The target was a proteinase inhibitor I42 chagasin domain-containing protein from Mycobacteriaceae.

Target sequence: MNRRMLIAVIATALVLPGCSHTGPPPRQTVTVAVSYDDLLTHKTVTRQASLRVGDALTVSLGANPSTGYQWDSQAQISNGAVLTQTGHRTVAPDDGRPGASGSQEWTFEAMAPGTAAITTSYGQPWPGGQKQAWTFTAQVTVG

Starting minibinder sequence: IEFLHITEEDGTYYVIFELDDGKTYSAVLNEEGIYLFKLEEPGSFVEVDLPEEIAEKVREKLQ

Predicted starting complex, target first:
Amino acid sequence: MNRRMLIAVIATALVLPGCSHTGPPPRQTVTVAVSYDDLLTHKTVTRQASLRVGDALTVSLGANPSTGYQWDSQAQISNGAVLTQTGHRTVAPDDGRPGASGSQEWTFEAMAPGTAAITTSYGQPWPGGQKQAWTFTAQVTVG
Amino acid sequence: IEFLHITEEDGTYYVIFELDDGKTYSAVLNEEGIYLFKLEEPGSFVEVDLPEEIAEKVREKLQ
Repeated sequence: MNRRMLIAVIATALVLPGCSHTGPPPRQTVTVAVSYDDLLTHKTVTRQASLRVGDALTVSLGANPSTGYQWDSQAQISNGAVLTQTGHRTVAPDDGRPGASGSQEWTFEAMAPGTAAITTSYGQPWPGGQKQAWTFTAQVTVG
Repeated sequence: IEFLHITEEDGTYYVIFELDDGKTYSAVLNEEGIYLFKLEEPGSFVEVDLPEEIAEKVREKLQ
């Protein structure tokens, strides 16, 4: 009973109705999200995602800006030829309440077939702050 | 008081600072006012009341 993390989440790209039958499908955005409450419980989280070349990936991780901790905004990518980060932003708490959690979002583009790992860590960003309190990894396959 | 980190998001400021007690605190400033927290662990904190001069120093820092 000690299976800690057998999370094989394959994010399914939604192909919207009305896609053309005579051309390639439109670029899709795959989303991988981990809530703040899940991260409080599971401090090390691994997810998996499958993309096609040209697809975008959004990673959304819960974060609480009132705590002084944040995820590294520049993710580490094991193979930059396969996958590249295109952006990052902080999303304010929905209810706006001081002390409430929000999230951070990273965006990526699939550049070539292959595999790549995305890694980021949750810590205090100033010199001497605690580093790598929580970790997140996405294992990405681009086909 | 030693200021460690300042961020801003949608008009809300998050100010991390250390006091002479060696503890780390945060201030959240929005249009409603200032809220002060004592930080403990990555997911753990408690709202606290601190002397008003602390709040004033935080406001001054943000100018």

All structures and binding outcomes described here were predicted, not measured.

Trial 1 applied H5V+L39Q to the starting design, the initial running best. Binder H5 had rested against target P125 and W126, and L39 against target T67. The changes were predicted to be strongly destabilizing for binding. V5 reached only W126, Q39 hydrogen-bonded to target Y69, and binder P42 traded target A133 and W134 for Q130. The new hydrogen bond probably did not repay the lost packing, although neither substitution was isolated.

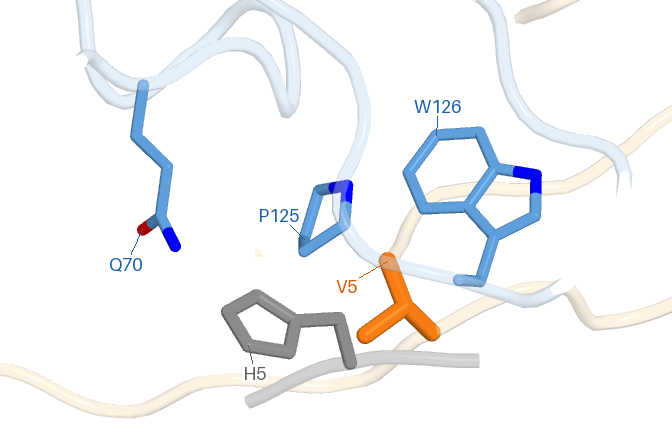
H5V with target Q70, P125 and W126, showing the old side chain in gray, the new one in orange and target residues in blue. Dashes in these pictures mark polar contacts in a single prediction; the text goes by what most predictions agree on, which may be fewer bonds.

Trial 2 made I16P in the binder's second strand, where isoleucine lay against target G68 and W126. Carrying I16P, the binder was expected to attach much less firmly. P16 touched only W126. Proline lacks a backbone NH and fits poorly within a β-strand, so it may have disturbed the sheet that faced the target.

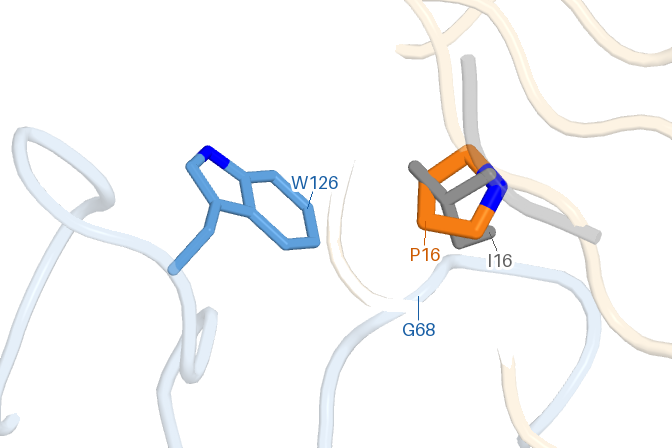
I16P with target G68 and W126.

Trial 3 replaced the same isoleucine, next to target G68 and W126, through I16E. With glutamate in place, predicted binding fell sharply. The binder could not be reliably placed on the target. Burying a negative charge against a glycine and a tryptophan, with no countercharge, was a likely cost.

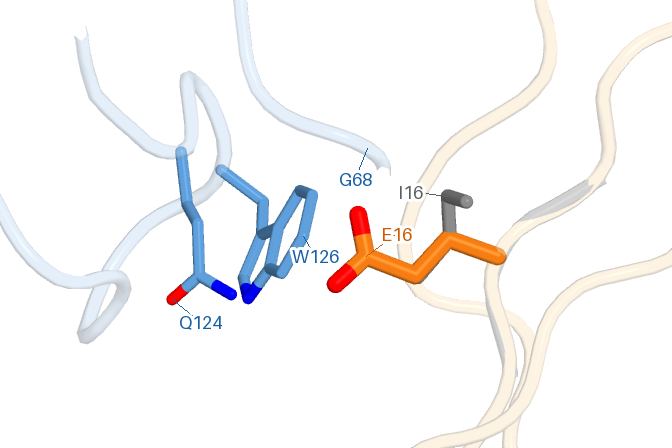
I16E, overlaid on the earlier design's pose, with target G68, Q124 and W126.

Trial 4 combined L4T+L39R, replacing leucines that contacted target W126 and T67, respectively. This mutant was predicted to bind far less avidly than the running best. No dependable binding arrangement emerged. Both substitutions exchanged a nonpolar side chain for a polar or charged one, which plausibly weakened the packing, but their effects could not be separated.

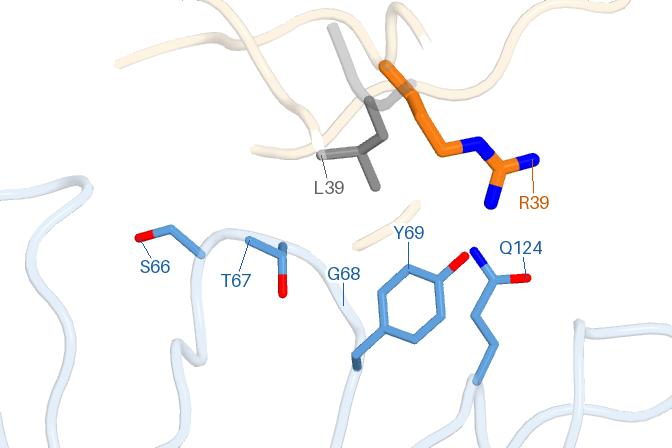
L39R, overlaid on the earlier design's pose, with target S66, T67, G68, Y69 and Q124.

Trial 5 tested T7E+I16V. Binder T7 only grazed target Q70, while I16 met target G68 and W126. The computed verdict was roughly neutral for binding, and the starting design remained the running best. E7 was similarly marginal, V16 kept W126 but not G68, and binder F45 gained target N64. Valine suits strands, and its tolerance here suggested that losing G68 was not the main problem with proline.

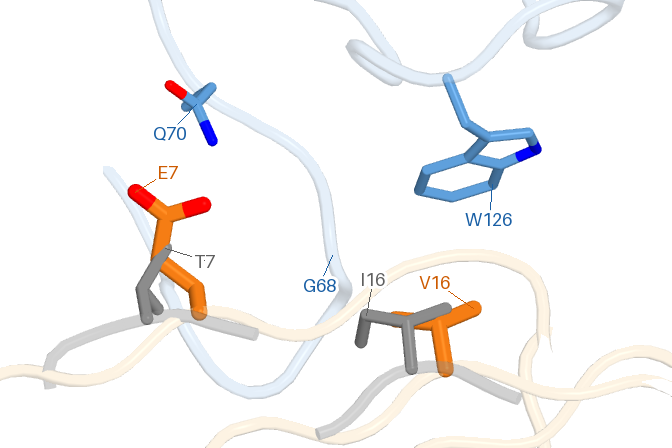
I16V and T7E with target G68, Q70 and W126.

Trial 6 introduced Y14W+V28P+F37H along the target's loops. Binder Y14 had touched target P65 and S66, V28 had touched S66 and P98, and F37 had touched P98 and G99. The binder carrying these changes was expected to attach less firmly. Its pose shifted, with W14 against S66, P98 and G99, P28 without a lasting contact, and H37 only brushing S66. Binder Y35 also left P98. Disruption of the side chains grouped around that proline probably contributed, though no single substitution could be blamed.

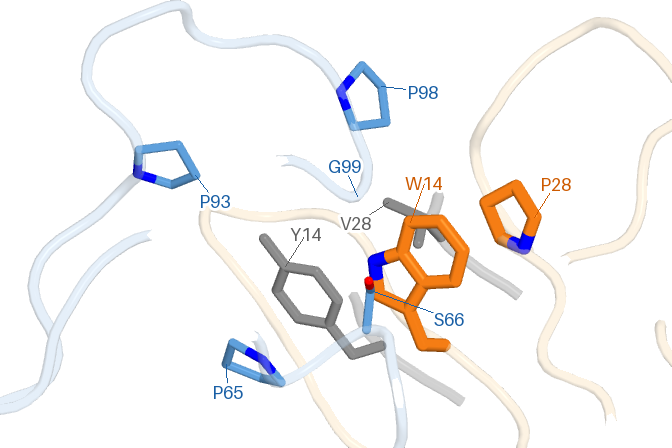
Y14W and V28P with target P65, S66, P93, P98 and G99.

Trial 7 made S26L in the binder's third strand, where serine hydrogen-bonded to the backbone of target S66. With leucine in place, predicted binding dropped steeply. The model offered no trustworthy position for the binder. Leucine could not form that hydrogen bond and was probably too bulky for a site so close to the target's main chain.

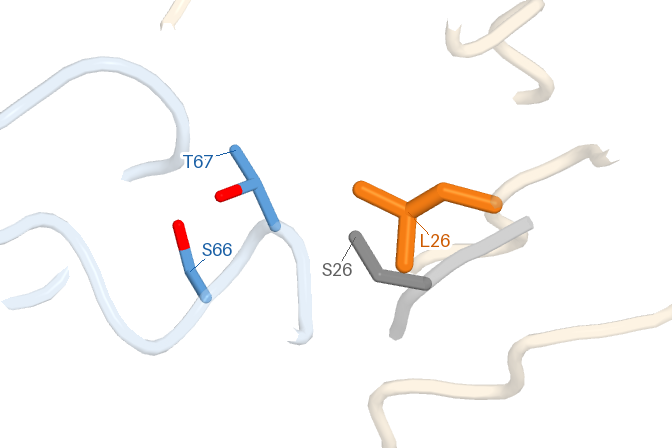
S26L with target S66 and T67.

Trial 8 paired H5Y+P42E. Binder H5 lay against target P125 and W126, and P42, in a loop, against target Y69, A133 and W134. The mutant was predicted to bind more avidly than the starting design and became the running best. Y5 retained P125 and W126 and added a hydrogen bond to target Q70, while E42 replaced the proline's packing with a salt bridge to target K43. A larger aromatic ring and a complementary charge were both plausible benefits, but either could have been responsible.

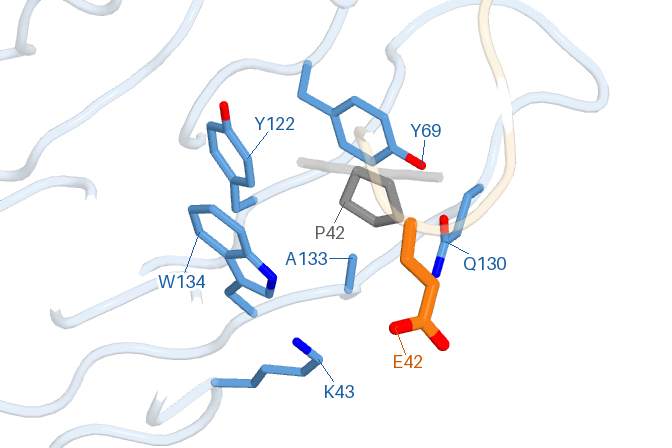
P42E with target K43, Y69, Y122, Q130, A133 and W134.

Trial 9 added Y14H+N30F to this new background. Binder Y14 contacted target P65 and S66, whereas N30 only skimmed target G96 and P98. The pair was predicted to be destabilizing for binding. H14 kept the tyrosine's partners and F30 settled against P98, but binder V28 lost S66. The smaller ring at position 14 may have covered its site less well, or F30 may have crowded its neighbors. The contacts did not settle this.

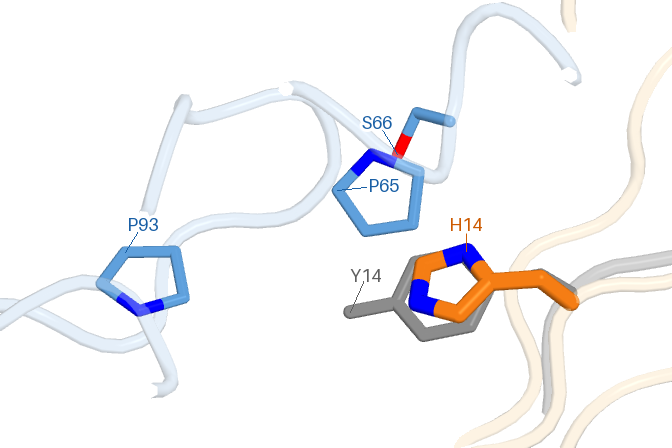
Y14H with target P65, S66 and P93.

Trial 10 tested I16W+E42F. Binder I16 sat against target G68 and W126, and E42 formed the salt bridge to target K43. Carrying both substitutions, the binder was expected to attach far less firmly, and its placement became uncertain. Tryptophan may have overfilled the space at position 16, and phenylalanine could not pair with the lysine's charge. Either could have accounted for the result.

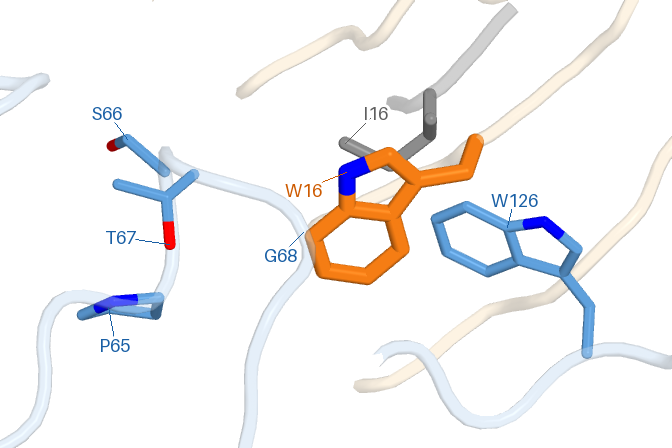
I16W with target P65, S66, T67, G68 and W126.

Trial 11 changed the isoleucine beside target G68 and W126 with I16Q alone. Predicted binding stayed about level, and the running best was retained. Q16 kept both partners, although binder Y5 lost its hydrogen bond to target Q70. Glutamine has nearly the shape of glutamate, so the contrast with trial 3 pointed to charge rather than polarity as the difficulty, with the caveat that the backgrounds differed.

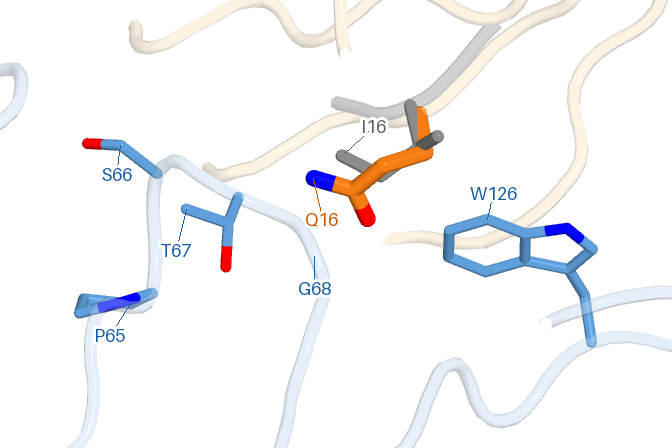
I16Q with target P65, S66, T67, G68 and W126.

Trial 12 combined E9Q+I16W+Y35E. The original residues touched target T90, target G68 and W126, and target P98, respectively. This mutant was predicted to bind much less avidly than the running best, and no credible pose was found. The recurrence of I16W in a poorly placed variant supported a size limit at that position. However, it had not been tested alone, and Y35E also removed an aromatic ring from P98.

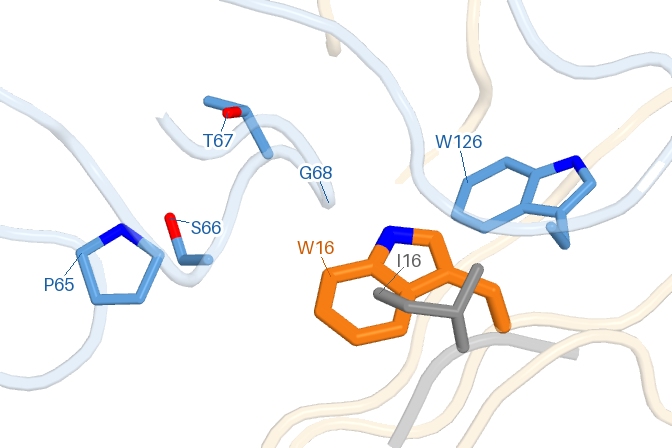
I16W with target P65, S66, T67, G68 and W126.

Trial 13 made T24R in the binder's third strand, where threonine had only a glancing contact with target W126. The computed verdict was destabilizing for binding. R24 lay against W126 and hydrogen-bonded to target Q124 and the backbone of G128. The pose shifted, and binder K38 and E40 formed new hydrogen bonds, but F37 lost target P98 and G99, and L39 lost target T67. The long arginine apparently gained its contacts at the expense of more valuable packing by the fourth strand.

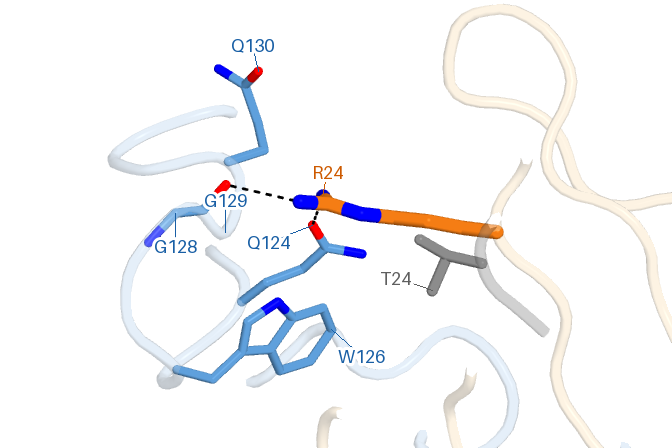
T24R with target Q124, W126, G128, G129 and Q130.

Trial 14 introduced V28D+F37I. Binder V28 contacted target S66 and P98, and F37 contacted target P98 and G99. With these substitutions, the binder was expected to attach far less firmly. D28 hydrogen-bonded to S66 and the backbone of G99, and I37 lay against S66 and T67, so neither touched P98. Uncovering the proline and bringing a charge into this patch probably outweighed the new hydrogen bonds, though each substitution's share was unknown.

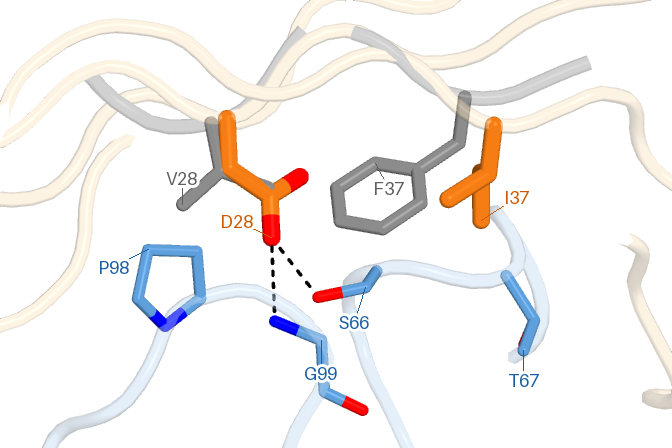
V28D and F37I with target S66, T67, P98 and G99.

Trial 15 tested E9Q by itself, in the binder's first strand, where glutamate rested against target T90. With E9Q in place, predicted binding rose, and this variant became the running best. Q9 kept T90 and also reached target P65. A neutral amide probably suited these uncharged partners better than a carboxylate did. The result also suggested that the loss in trial 12 came from I16W, Y35E or both.

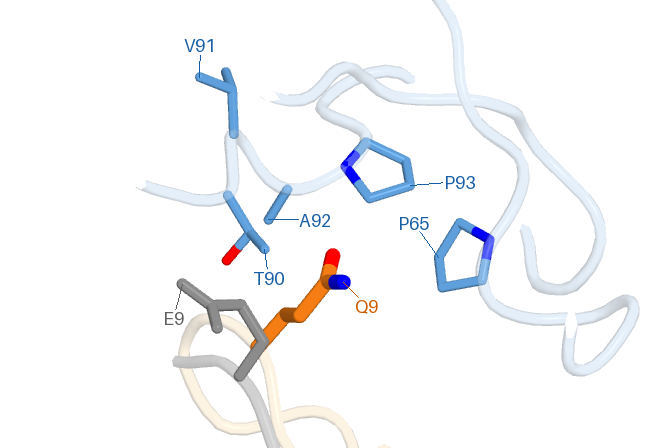
E9Q with target P65, T90, V91, A92 and P93.

Trial 16 made L39E, replacing the leucine against target T67. The mutant was predicted to bind less avidly than the running best. E39 left T67 for target Y69, to which it hydrogen-bonded, and binder E42 gained bonds to target Q130 and W134. Across the interface, binder Y5 lost its bond to target Q70, and Q9 lost target P65 and T90. Together with the glutamine and arginine variants, this suggested that position 39 favored nonpolar packing on T67.

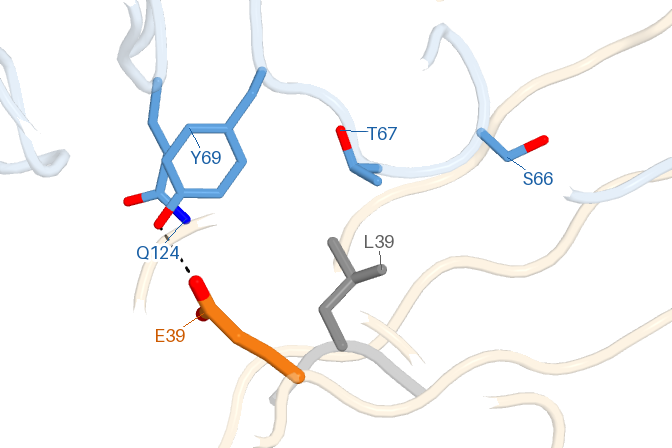
L39E with target S66, T67, Y69 and Q124.

Trial 17 applied I1M+E41S+F45L. Binder I1 and E41 had no persistent target contact, while F45, in the fifth strand, touched target T67 and G99. The combination was predicted to be stabilizing for binding and became the running best. M1 stayed clear of the target, S41 brushed target Y69, and L45 lay against S66 and T67. Binder L39 and E42 both gained Y69, and E42 formed its salt bridge to target K43. Smaller side chains at positions 41 and 45 may have let this edge sit closer, but no substitution was isolated.

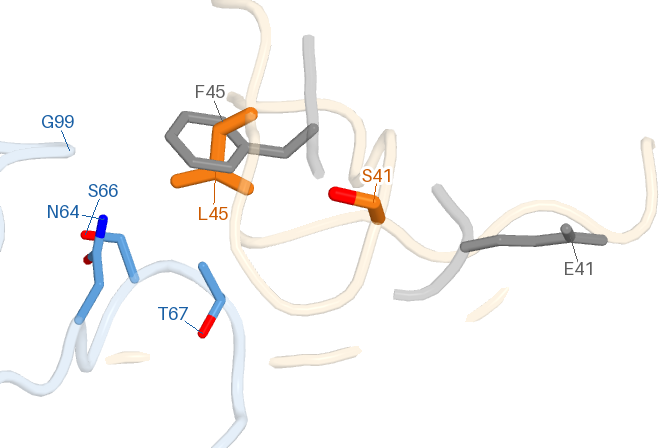
F45L and E41S with target N64, S66, T67 and G99.

The best design overall came from trial 17 and carried I1M+H5Y+E9Q+E41S+P42E+F45L. It was predicted to bind far better than the starting design, with a confidently modelled interface.

Final sequence: MEFLYITEQDGTYYVIFELDDGKTYSAVLNEEGIYLFKLESEGSLVEVDLPEEIAEKVREKLQ

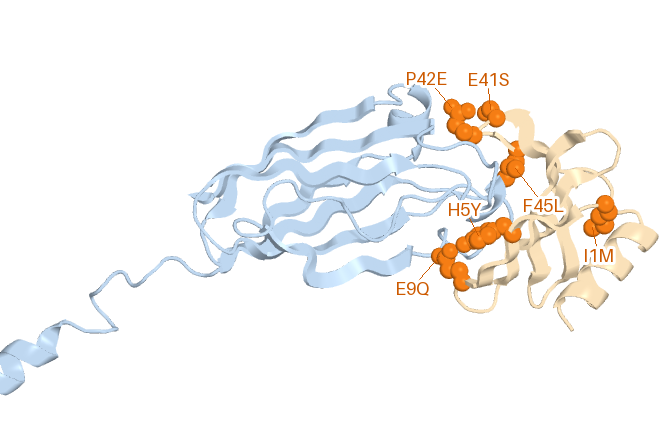
The whole final complex, with the target in pale blue, the binder in pale orange and side chains that differ from the start as orange spheres.

The predictions favored a binder sheet with largely uncharged side chains over target P65 to Y69, P98 and W126. Binder L4 and Y5 supplied aliphatic and aromatic packing against W126, with Y5 also covering P125. Position 16 accepted a modest, neutral residue such as isoleucine, valine or glutamine. Position 26 favored serine, small and able to bond to the backbone of target S66, and Y14 covered target P65 and S66. Binder V28, Y35 and F37 gave target P98 nonpolar and aromatic partners, while leucines at 39 and 45 met target T67.

Toward the edges, the predictions favored neutral glutamine at binder position 9 beside target T90. The best design also placed acidic E42 against target K43, Y69, A133 and W134, and bonded the backbone of binder G43 to target Y36. Its Y5 bond to target Q70 and Q9 contact with target P65 did not persist, so those appeared less essential.

The predictions disfavored proline or negative charge at binder position 16, leucine at 26, arginine at 24 and glutamate at 39. Evidence from combined substitutions also argued against tryptophan at 16, other polar residues at 39 and stripping the side chains around target P98. Extra hydrogen bonds repeatedly accompanied weaker predicted binding when they displaced existing packing.